User: How can a nanobody grip a site that mixes an exposed strand edge, greasy side chains and charges of both signs? The target is thioredoxin from a Candidatus Saccharibacteria bacterium.

Target: MKLVILYRPLSEHGSKTEEFMREYRRIYPESKIEVIEIDTREGMAMASLYDVVQYPAILALRTDGSVADIWQGDNFPLMQEVLATTRT

Starting nanobody: EVQLLESGGGLVQPGGSLRLSCAASGRTLSDYSVGWFRQAPGKGREFVATITSGTGRPYYGDSVKGRFTISRDNSKNTAYLQMNSLRAEDTAVYYCAATLLIIFSSSSTKLYDYWGQGTQVTVSS

Predicted starting complex, target first:
């Protein structure tokens, strides 16, 4: 299981997203977190592939690339919700 | 903890080239995404380039794309920034930085946990 973060660093929610990543890494120091700015070719391709339409977005992906869960928009997940998903 | 030390800066004429090195110690750099940032006098830090961990995919800032190349040599525990076609606007202190995040395309300084002390690049005729 890995996390993929799609966001805009200089946006209204950029700092909150970066704080979330810092907290998650504090709990799981060796976790795989992929970070992509949405306003890039890579970010737009990822958003289209997974039908992400709101930012910031957090994707929990299984090792085969399938989606375990997606959180997007102003509905920012609790750390406990994300951890419950990534443990499985 | 990884420690980073930049080298290779100096004075160069416009149109010239320099290669910066970012030597790592304490930890294997292959586990880290490495970024280069620069800071000109009176300005904030500007994103230059990043390369993802492992064999790494590069990502460049628009102002340097096509002129600068980021690379890594994991056997030497070192990352590099090859700077070609240098301009006066490239004059800055250049910093390397590292994170365990897998950075595909982000320009944010806040994502990097470890920073070198910087190396001065001056482009002047």
């Amino acid at each position: 299981m890995k996390l993929v973060i799609l966001y805009r660093p200089l946006s209204e929610h950029g700092s909150k997203t970066e704080e979330f990543m810092r907290e998650y890494r504090r709990i799981y120091p060796e976790s795989k977190i992929e970070v992509i700015e949405i306003d890039t070719r890579e970010g737009m391709a990822m958003a289209s592939l997974y039908d992400v339409v709101q930012y910031p977005a957090i994707l929990a992906l299984r090792t085969d690339g399938s989606v375990a869960d997606i959180w997007q928009g102003d509905n920012f997940p609790l750390m406990q919700e994300v951890l419950a998903t990534t443990r499985t | 903890e990884v420690q980073l030390l930049e080298s290779g800066g100096g004075l160069v004429q416009p149109g010239g080239s320099l290669r910066l090195s970012c030597a790592a110690s304490g930890r294997t750099l292959s586990d880290y995404s490495v970024g280069w940032f620069r800071q000109a006098p009176g300005k904030g830090r500007e994103f230059v380039a990043t390369i993802t961990s492992g064999t790494g995919r590069p990502y460049y800032g628009d102002s340097v794309k096509g002129r600068f190349t980021i690379s890594r040599d994991n056997s030497k525990n070192t990352a590099y920034l090859q700077m070609n076609s240098l301009r006066a606007e490239d004059t800055a202190v250049y910093y390397c930085a590292a994170t365990l995040l897998i950075i595909f395309s982000s320009s944010s300084t806040k994502l990097y946990d470890y920073w070198g002390q910087g190396t001065q690049v001056t482009v002047s005729s």

Reply: It has to satisfy the strand's backbone and cover nonpolar surface without stranding a charge. Here the binder's CDR3 loop pairs with the target strand from Ile33 to Glu37 and reaches a helix bearing Glu18, Met21, Arg22 and Arg25. Numbering is sequential along each chain, not an antibody scheme, and every residue we discuss from 100 upward lies in the binder's CDR3. All structures and binding changes here come from computation, not measurement. Each mutant is compared with the baseline, the best design so far.

User: What happens with S106V and K110L? Ser106 touches target Glu37, while Lys110 rests on Glu18 and hydrogen-bonds to Ser15 and Arg22.

Reply: The pair is predicted to diminish binding, so the baseline stays. Val106 reaches target Tyr7, Val35 and Ile36, but Leu110 keeps only the Glu18 contact, and binder Ser105 and Ser107 lose their bonds to Glu37. The added packing probably cannot repay those polar losses.

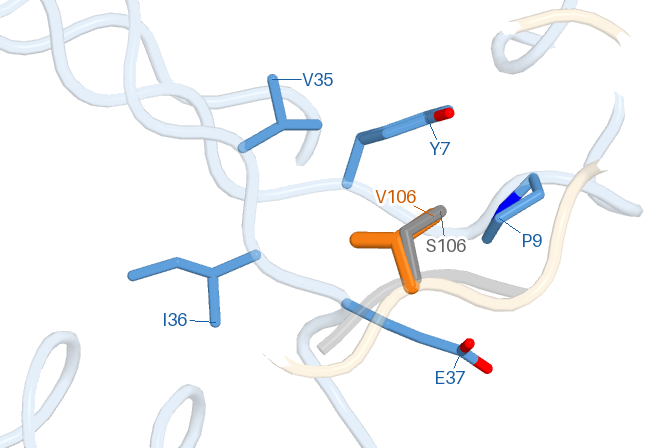
S106V near target Tyr7, Val35 and Glu37, with the old side chain gray, the new one orange and target residues blue. Each close-up shows one of several predicted models, with close polar atoms joined by dashes; the text goes by what most predictions agree on, which may be fewer bonds.

User: And L100T? Leu100 only grazes target Pro29.

Reply: This mutant is expected to be a stronger binder and becomes the baseline. Thr100 hydrogen-bonds to target Arg25, and Ile102 gains packing against Ile33. A nearly idle leucine seems to have given way to a useful polar partner.

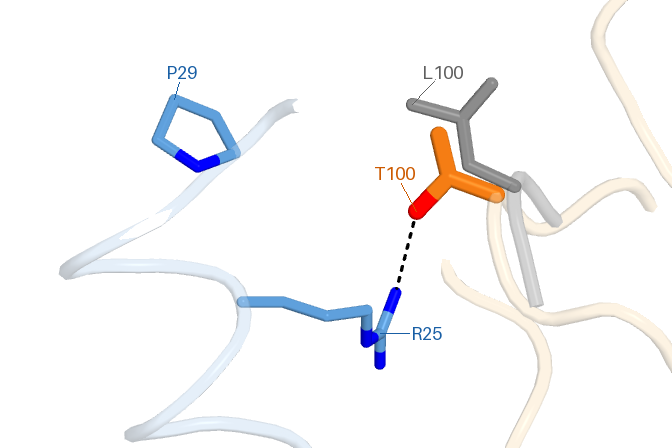
L100T beside target Arg25 and Pro29.

User: Phe104 lies against target Ile36 and Glu42, its backbone bonded to Val35, and Ser106 hydrogen-bonds to Glu37. What about F104L with S106G?

Reply: Together they are predicted to stabilize the complex, and both are carried forward. Leu104 keeps the backbone bond and sits on target Glu34 and Ile36, while Gly106 hardly meets Glu37. Some packing elsewhere disappears, so the contacts do not explain the gain.

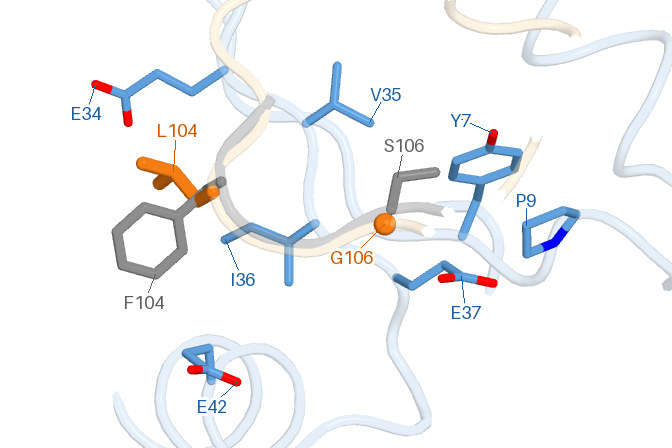
F104L and S106G along target Glu34 to Glu37.

User: Ser105 pairs with the backbone of target Val35 and Glu37, hydrogen-bonds to Thr40 and touches Glu42. How does S105T fare?

Reply: It is about level by the score, leaving the baseline in place. Thr105 reproduces the serine's contacts, and its extra methyl apparently adds little.

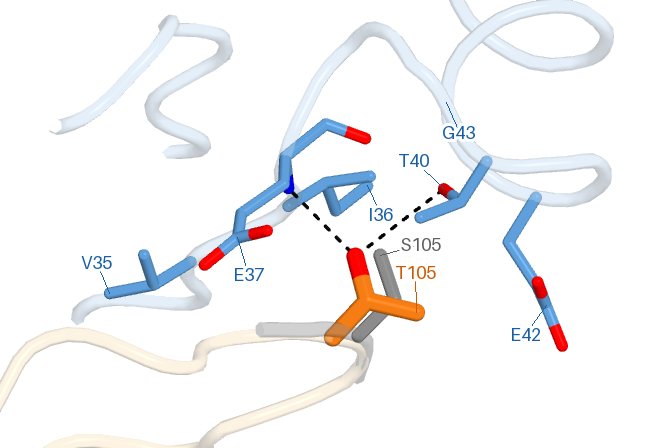
S105T near target Glu37, Thr40 and Glu42.

User: What if that serine, next to target Thr40 and Glu42, takes a charge through S105R?

Reply: Predicted binding hardly moves, so serine stays. Arg105 forms a salt bridge with target Glu42 and touches Ile36, but gives up hydrogen bonds to Thr40 and Val35. The gains and losses may simply cancel.

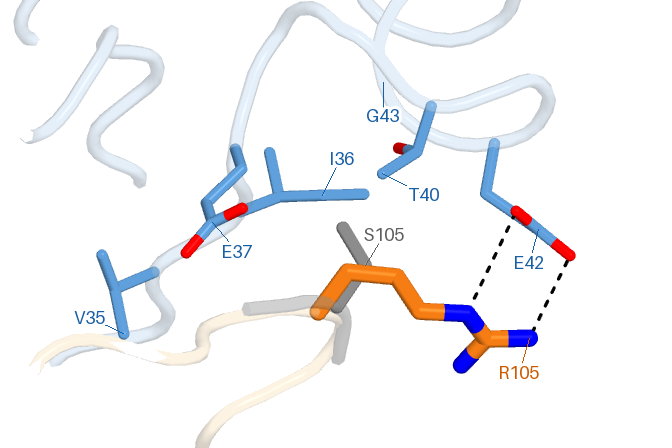
S105R with target Ile36, Thr40 and Glu42.

User: Suppose S105R comes with L101D. Leu101 nestles among target Met21, Arg25, Ile33 and Val35.

Reply: That mutant is expected to be a far weaker binder and is dropped. No reliable bound arrangement emerges, so its contacts cannot be described. Since S105R alone is neutral, suspicion falls on the aspartate, which would put a charge against a largely nonpolar patch.

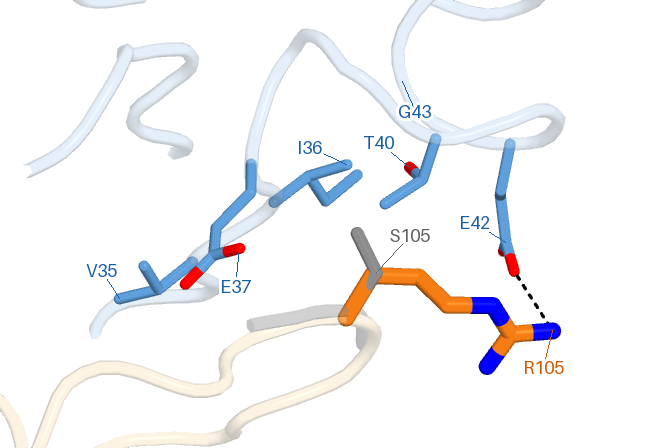
S105R, from the mutant that also carries L101D, near target Glu37, Thr40 and Glu42.

User: How about S105P with S108A? Ser105 bonds to the target strand and Thr40, and Ser108 touches Pro9 and hydrogen-bonds to Glu18.

Reply: The combination is inferior by the score and is not kept. Pro105 retains a backbone bond to target Glu37 but loses those to Val35 and Thr40, and Ala108 loses Glu18. Proline lacks a backbone NH and alanine a hydroxyl, so either could contribute.

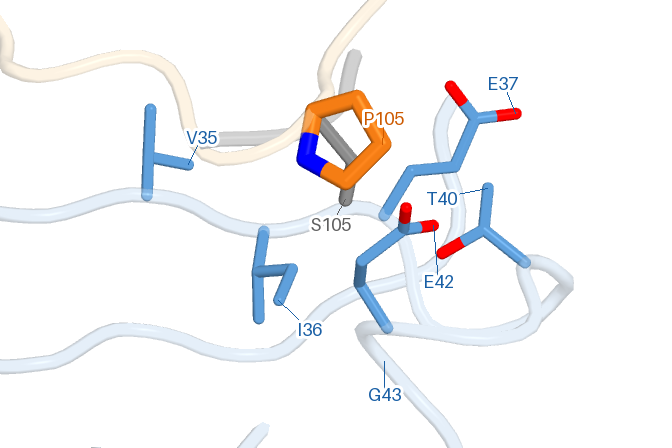
S105P beside target Val35, Glu37 and Thr40.

User: What does L101D do alongside K110H? Leu101 covers the target patch around Met21 and Val35, and Lys110 leans on Glu18.

Reply: They are predicted to destabilize the complex, and the baseline holds. Asp101 makes a salt bridge with target Arg25 but leaves Met21 and Ile33, and Thr100 loses its own bond to Arg25. His110 shifts to Pro9 and Leu10. The new ion pair seems a poor exchange for nonpolar cover, though the histidine may share the blame.

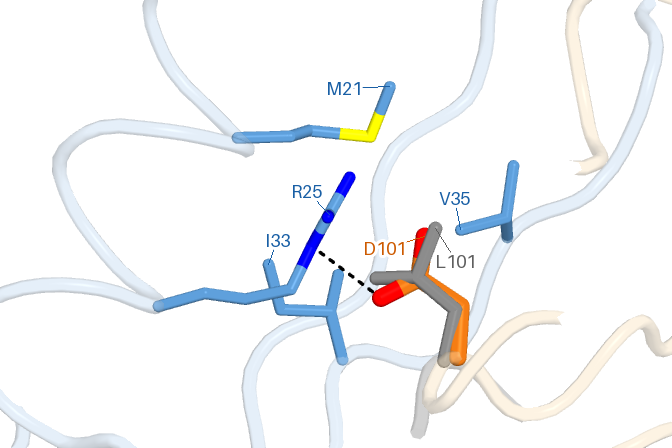
L101D among target Met21, Arg25, Ile33 and Val35.

User: Leu104 rests on target Glu34 and Ile36, and Ser107 hydrogen-bonds to Glu37. What follows from L104R and S107I?

Reply: They are predicted to diminish binding sharply, so neither is retained. Arg104 keeps the leucine's contacts and adds a salt bridge to target Glu34, but Ile107 merely touches Glu37. Trading that carboxylate's hydrogen-bond partner for a hydrocarbon is a plausible cost, although the substitutions are not tested separately.

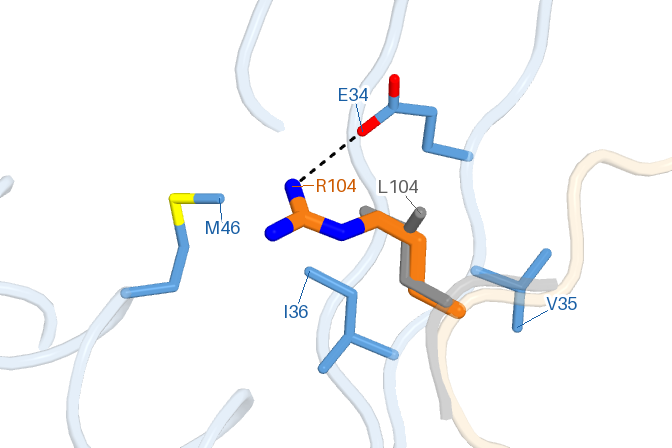
L104R near target Glu34, Ile36 and Met46.

User: And I103Y with L104V? Ile103 touches target Val35, and Leu104 sits on Glu34 and Ile36.

Reply: This mutant is far inferior by the score and is set aside. Both new residues keep the old contacts, and Val104 adds target Glu42. However, Leu101 loses Met21, and Ser105 loses its backbone bond to Val35. The altered shapes may disturb the loop's seating, but the contacts hardly account for so large a drop.

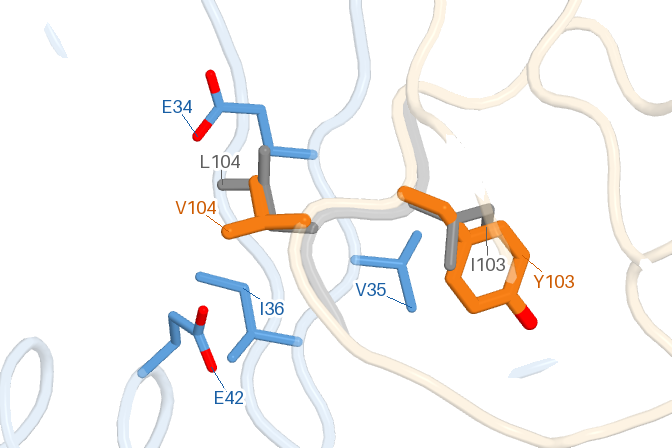
I103Y and L104V along target Glu34, Val35 and Ile36.

User: Binder Tyr59, in CDR2, just brushes target Thr40 and Glu42, whereas Leu101 spans Met21, Arg25, Ile33 and Val35. What do Y59G and L101A do?

Reply: The result is expected to be a weaker binder, so the baseline is unchanged. Gly59 has no lasting target contact, Ala101 reaches only Ile33, and Thr100 lets go of Arg25. Alanine is probably too small to cover the patch, though removing the tyrosine may also matter.

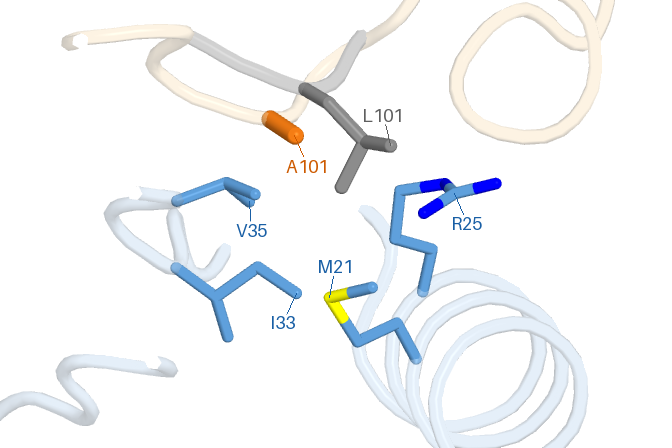
L101A facing target Met21, Arg25, Ile33 and Val35.

User: Consider T100Q with L101N. Thr100 hydrogen-bonds to target Arg25, right beside the patch under Leu101.

Reply: These are predicted to destabilize the complex severely and are discarded. Gln100 preserves the Arg25 bond, while Asn101 touches target Arg25 and Val35 but abandons Met21 and Ile33. That points tentatively to the asparagine, which is close to leucine in size but polar.

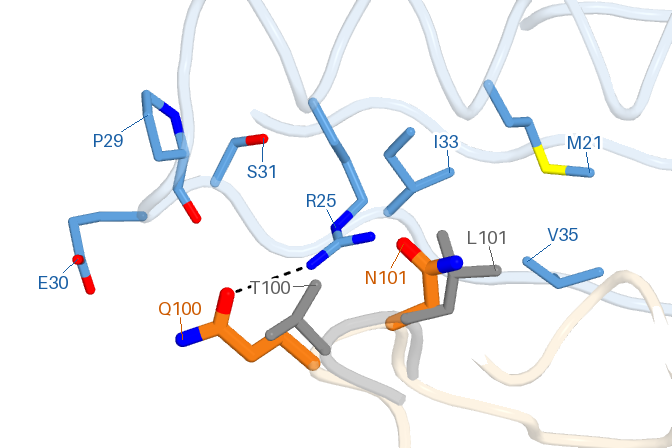
T100Q and L101N near target Met21, Arg25 and Val35.

User: What about L101H alone, putting a ring where leucine meets target Met21, Arg25, Ile33 and Val35?

Reply: It is predicted to diminish binding greatly, and leucine stays. His101 hydrogen-bonds to target Arg25 and still touches Ile33 and Val35, but loses Met21. This isolates the position, and suggests that a polar group here costs more than its hydrogen bond returns.

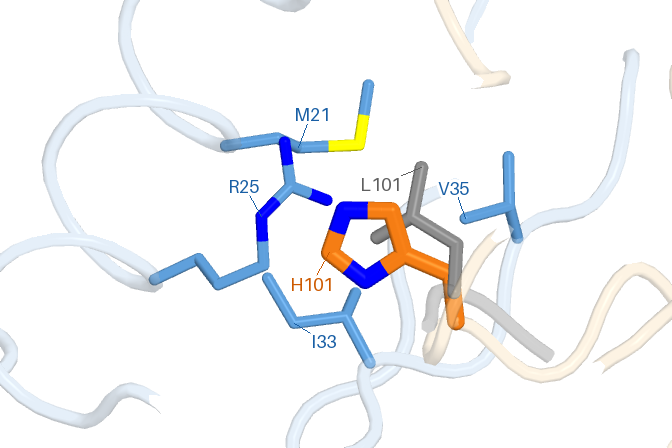
L101H with target Met21, Arg25, Ile33 and Val35.

User: How does L101F fare with S105A? Leu101 occupies that same patch, and Ser105 bonds to target Val35, Glu37 and Thr40.

Reply: The pair is predicted to boost binding, giving a new baseline. Phe101 holds all the leucine's contacts and extends to target Arg22. Ala105 keeps a backbone bond to Glu37 and packs against Thr40 and Glu42, with the serine's other bonds gone. A larger nonpolar surface at 101 is the likelier source of the gain, though neither substitution is isolated.

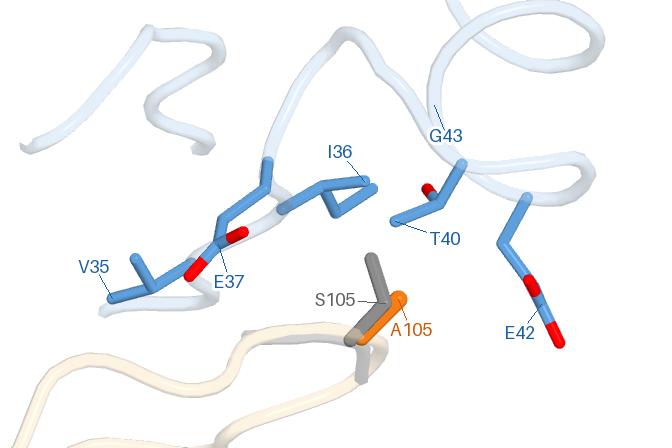
S105A near target Glu37, Thr40 and Glu42.

User: Ile102 lies over target Lys32 and Glu34, pairing with the backbone of Ile33 and Val35, and Gly106 scarcely reaches Glu37. What of I102V with G106Y?

Reply: The mutant is expected to bind about as well as the baseline, and is not adopted. Val102 preserves the strand pairing. Tyr106 hydrogen-bonds to target Tyr7 and contacts Pro9, Val35 and Glu37, but Ile103 loses Val35 and Ser108 loses Glu18. The new contacts may only replace those given up.

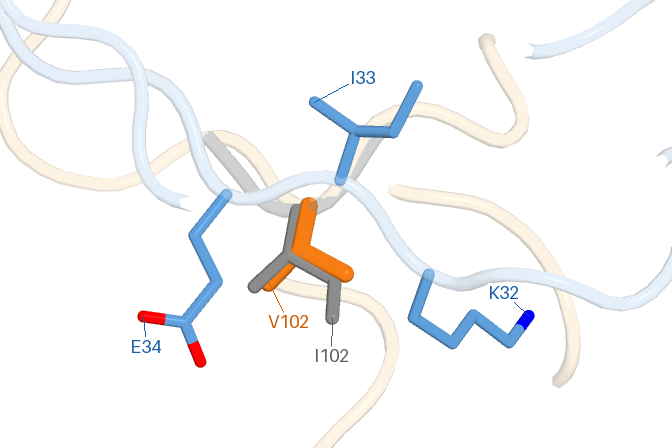
I102V beside target Lys32, Ile33 and Glu34.

User: What happens with L111N and D113N? Leu111 covers target Met21 and Val35, and Asp113 forms a salt bridge with Arg25.

Reply: By the score this mutant is much inferior, and the baseline stands. Asn111 leaves the nonpolar surface to bond with target Tyr7, and Asn113 keeps only a neutral hydrogen bond and packing with Arg25. Neighboring contacts with Arg22 and Arg25 also vanish. Lost nonpolar cover and lost charge pairing probably both weaken the modelled hold on the helix.

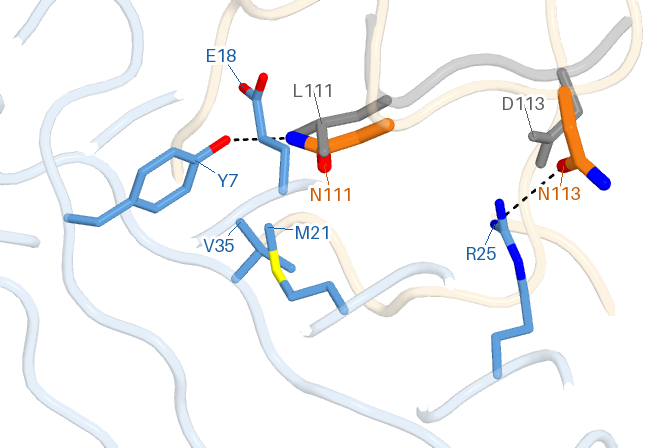
L111N and D113N near target Tyr7, Met21, Arg25 and Val35.

User: And A105I with G106D? Ala105 bonds to the backbone of target Glu37 and touches Thr40 and Glu42, while Gly106 makes little contact.

Reply: They are predicted to destabilize the complex, so neither goes forward. Ile105 adds packing on target Ile36 and a backbone bond to Val35. Asp106 hydrogen-bonds to Tyr7 but sits close to Glu37, and repulsion between those carboxylates is the likely penalty.

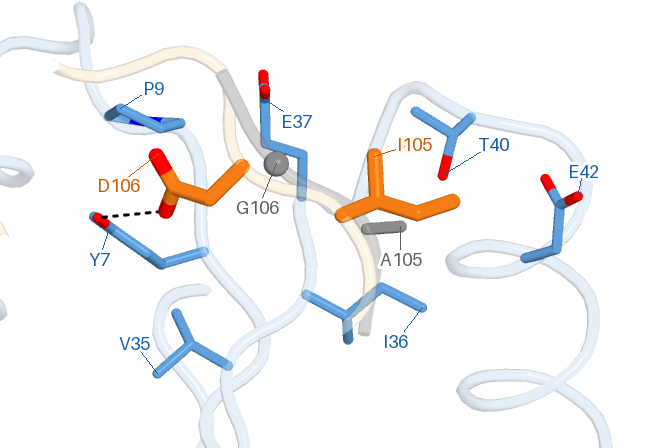
A105I and G106D near target Tyr7, Glu37 and Thr40.

User: Ser108 touches target Pro9 and bonds to Glu18 and Glu37, while Lys110 rests on Glu18, its backbone bonded to Arg22. What do S108N and K110R bring?

Reply: This mutant is expected to be a stronger binder and becomes the baseline. Asn108 keeps the serine's contacts and adds a hydrogen bond to target Tyr7. Arg110 forms a salt bridge with Glu18 and bonds to the backbone of Pro9, while Ser107 gives up its side-chain bond to Glu37. The amide and guanidinium seem to link more of this polar corner, though their shares cannot be separated.

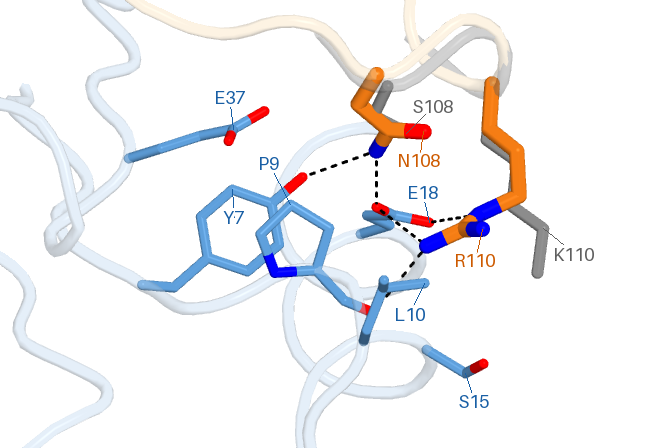
S108N and K110R among target Tyr7, Pro9, Glu18 and Glu37.

User: Which design comes out best overall?

Reply: That last mutant, which carries L100T, L101F, F104L, S105A, S106G, S108N and K110R. It is far superior to the starting nanobody by the score, and its interface is modelled with confidence.

Final nanobody: EVQLLESGGGLVQPGGSLRLSCAASGRTLSDYSVGWFRQAPGKGREFVATITSGTGRPYYGDSVKGRFTISRDNSKNTAYLQMNSLRAEDTAVYYCAATTFIILAGSNTRLYDYWGQGTQVTVSS

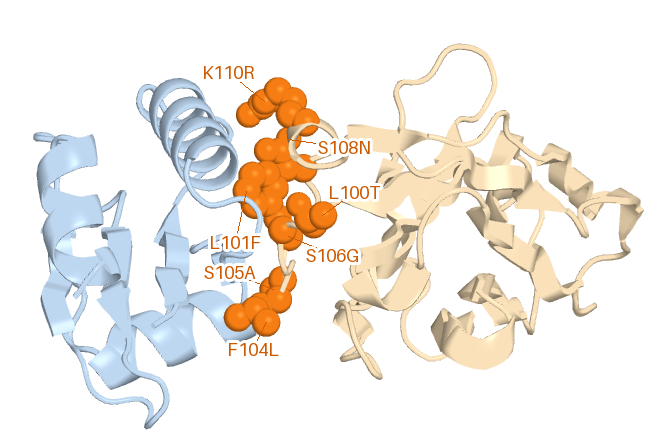
The final complex, with the target pale blue, the binder pale orange and the side chains that differ from the start as orange spheres.

User: So what does this target want from a binder?

Reply: The predictions favor a CDR3 that pairs with the target strand through the backbone of Ile102, Leu104 and Ala105, with Ser107 bonding to Glu37. Position 101 appears to need a sizeable nonpolar side chain over target Met21, Ile33 and Val35, with phenylalanine in the best design and Leu111 alongside.

Around that core they favor matched polar partners: Thr100 and Asp113 for target Arg25, and Asn108 and Arg110 for the corner formed by Tyr7, Pro9 and Glu18. Position 105 accepts varied side chains, and glycine suffices at 106.

The clearest thing to avoid is a polar or charged residue at 101. Evidence from paired substitutions also argues against shrinking that side chain, reshaping 103 and 104 together, placing an acid or stripping hydrogen bonds next to target Glu37, and replacing both Leu111 and Asp113 with amides. An added salt bridge is no guarantee of better predicted binding.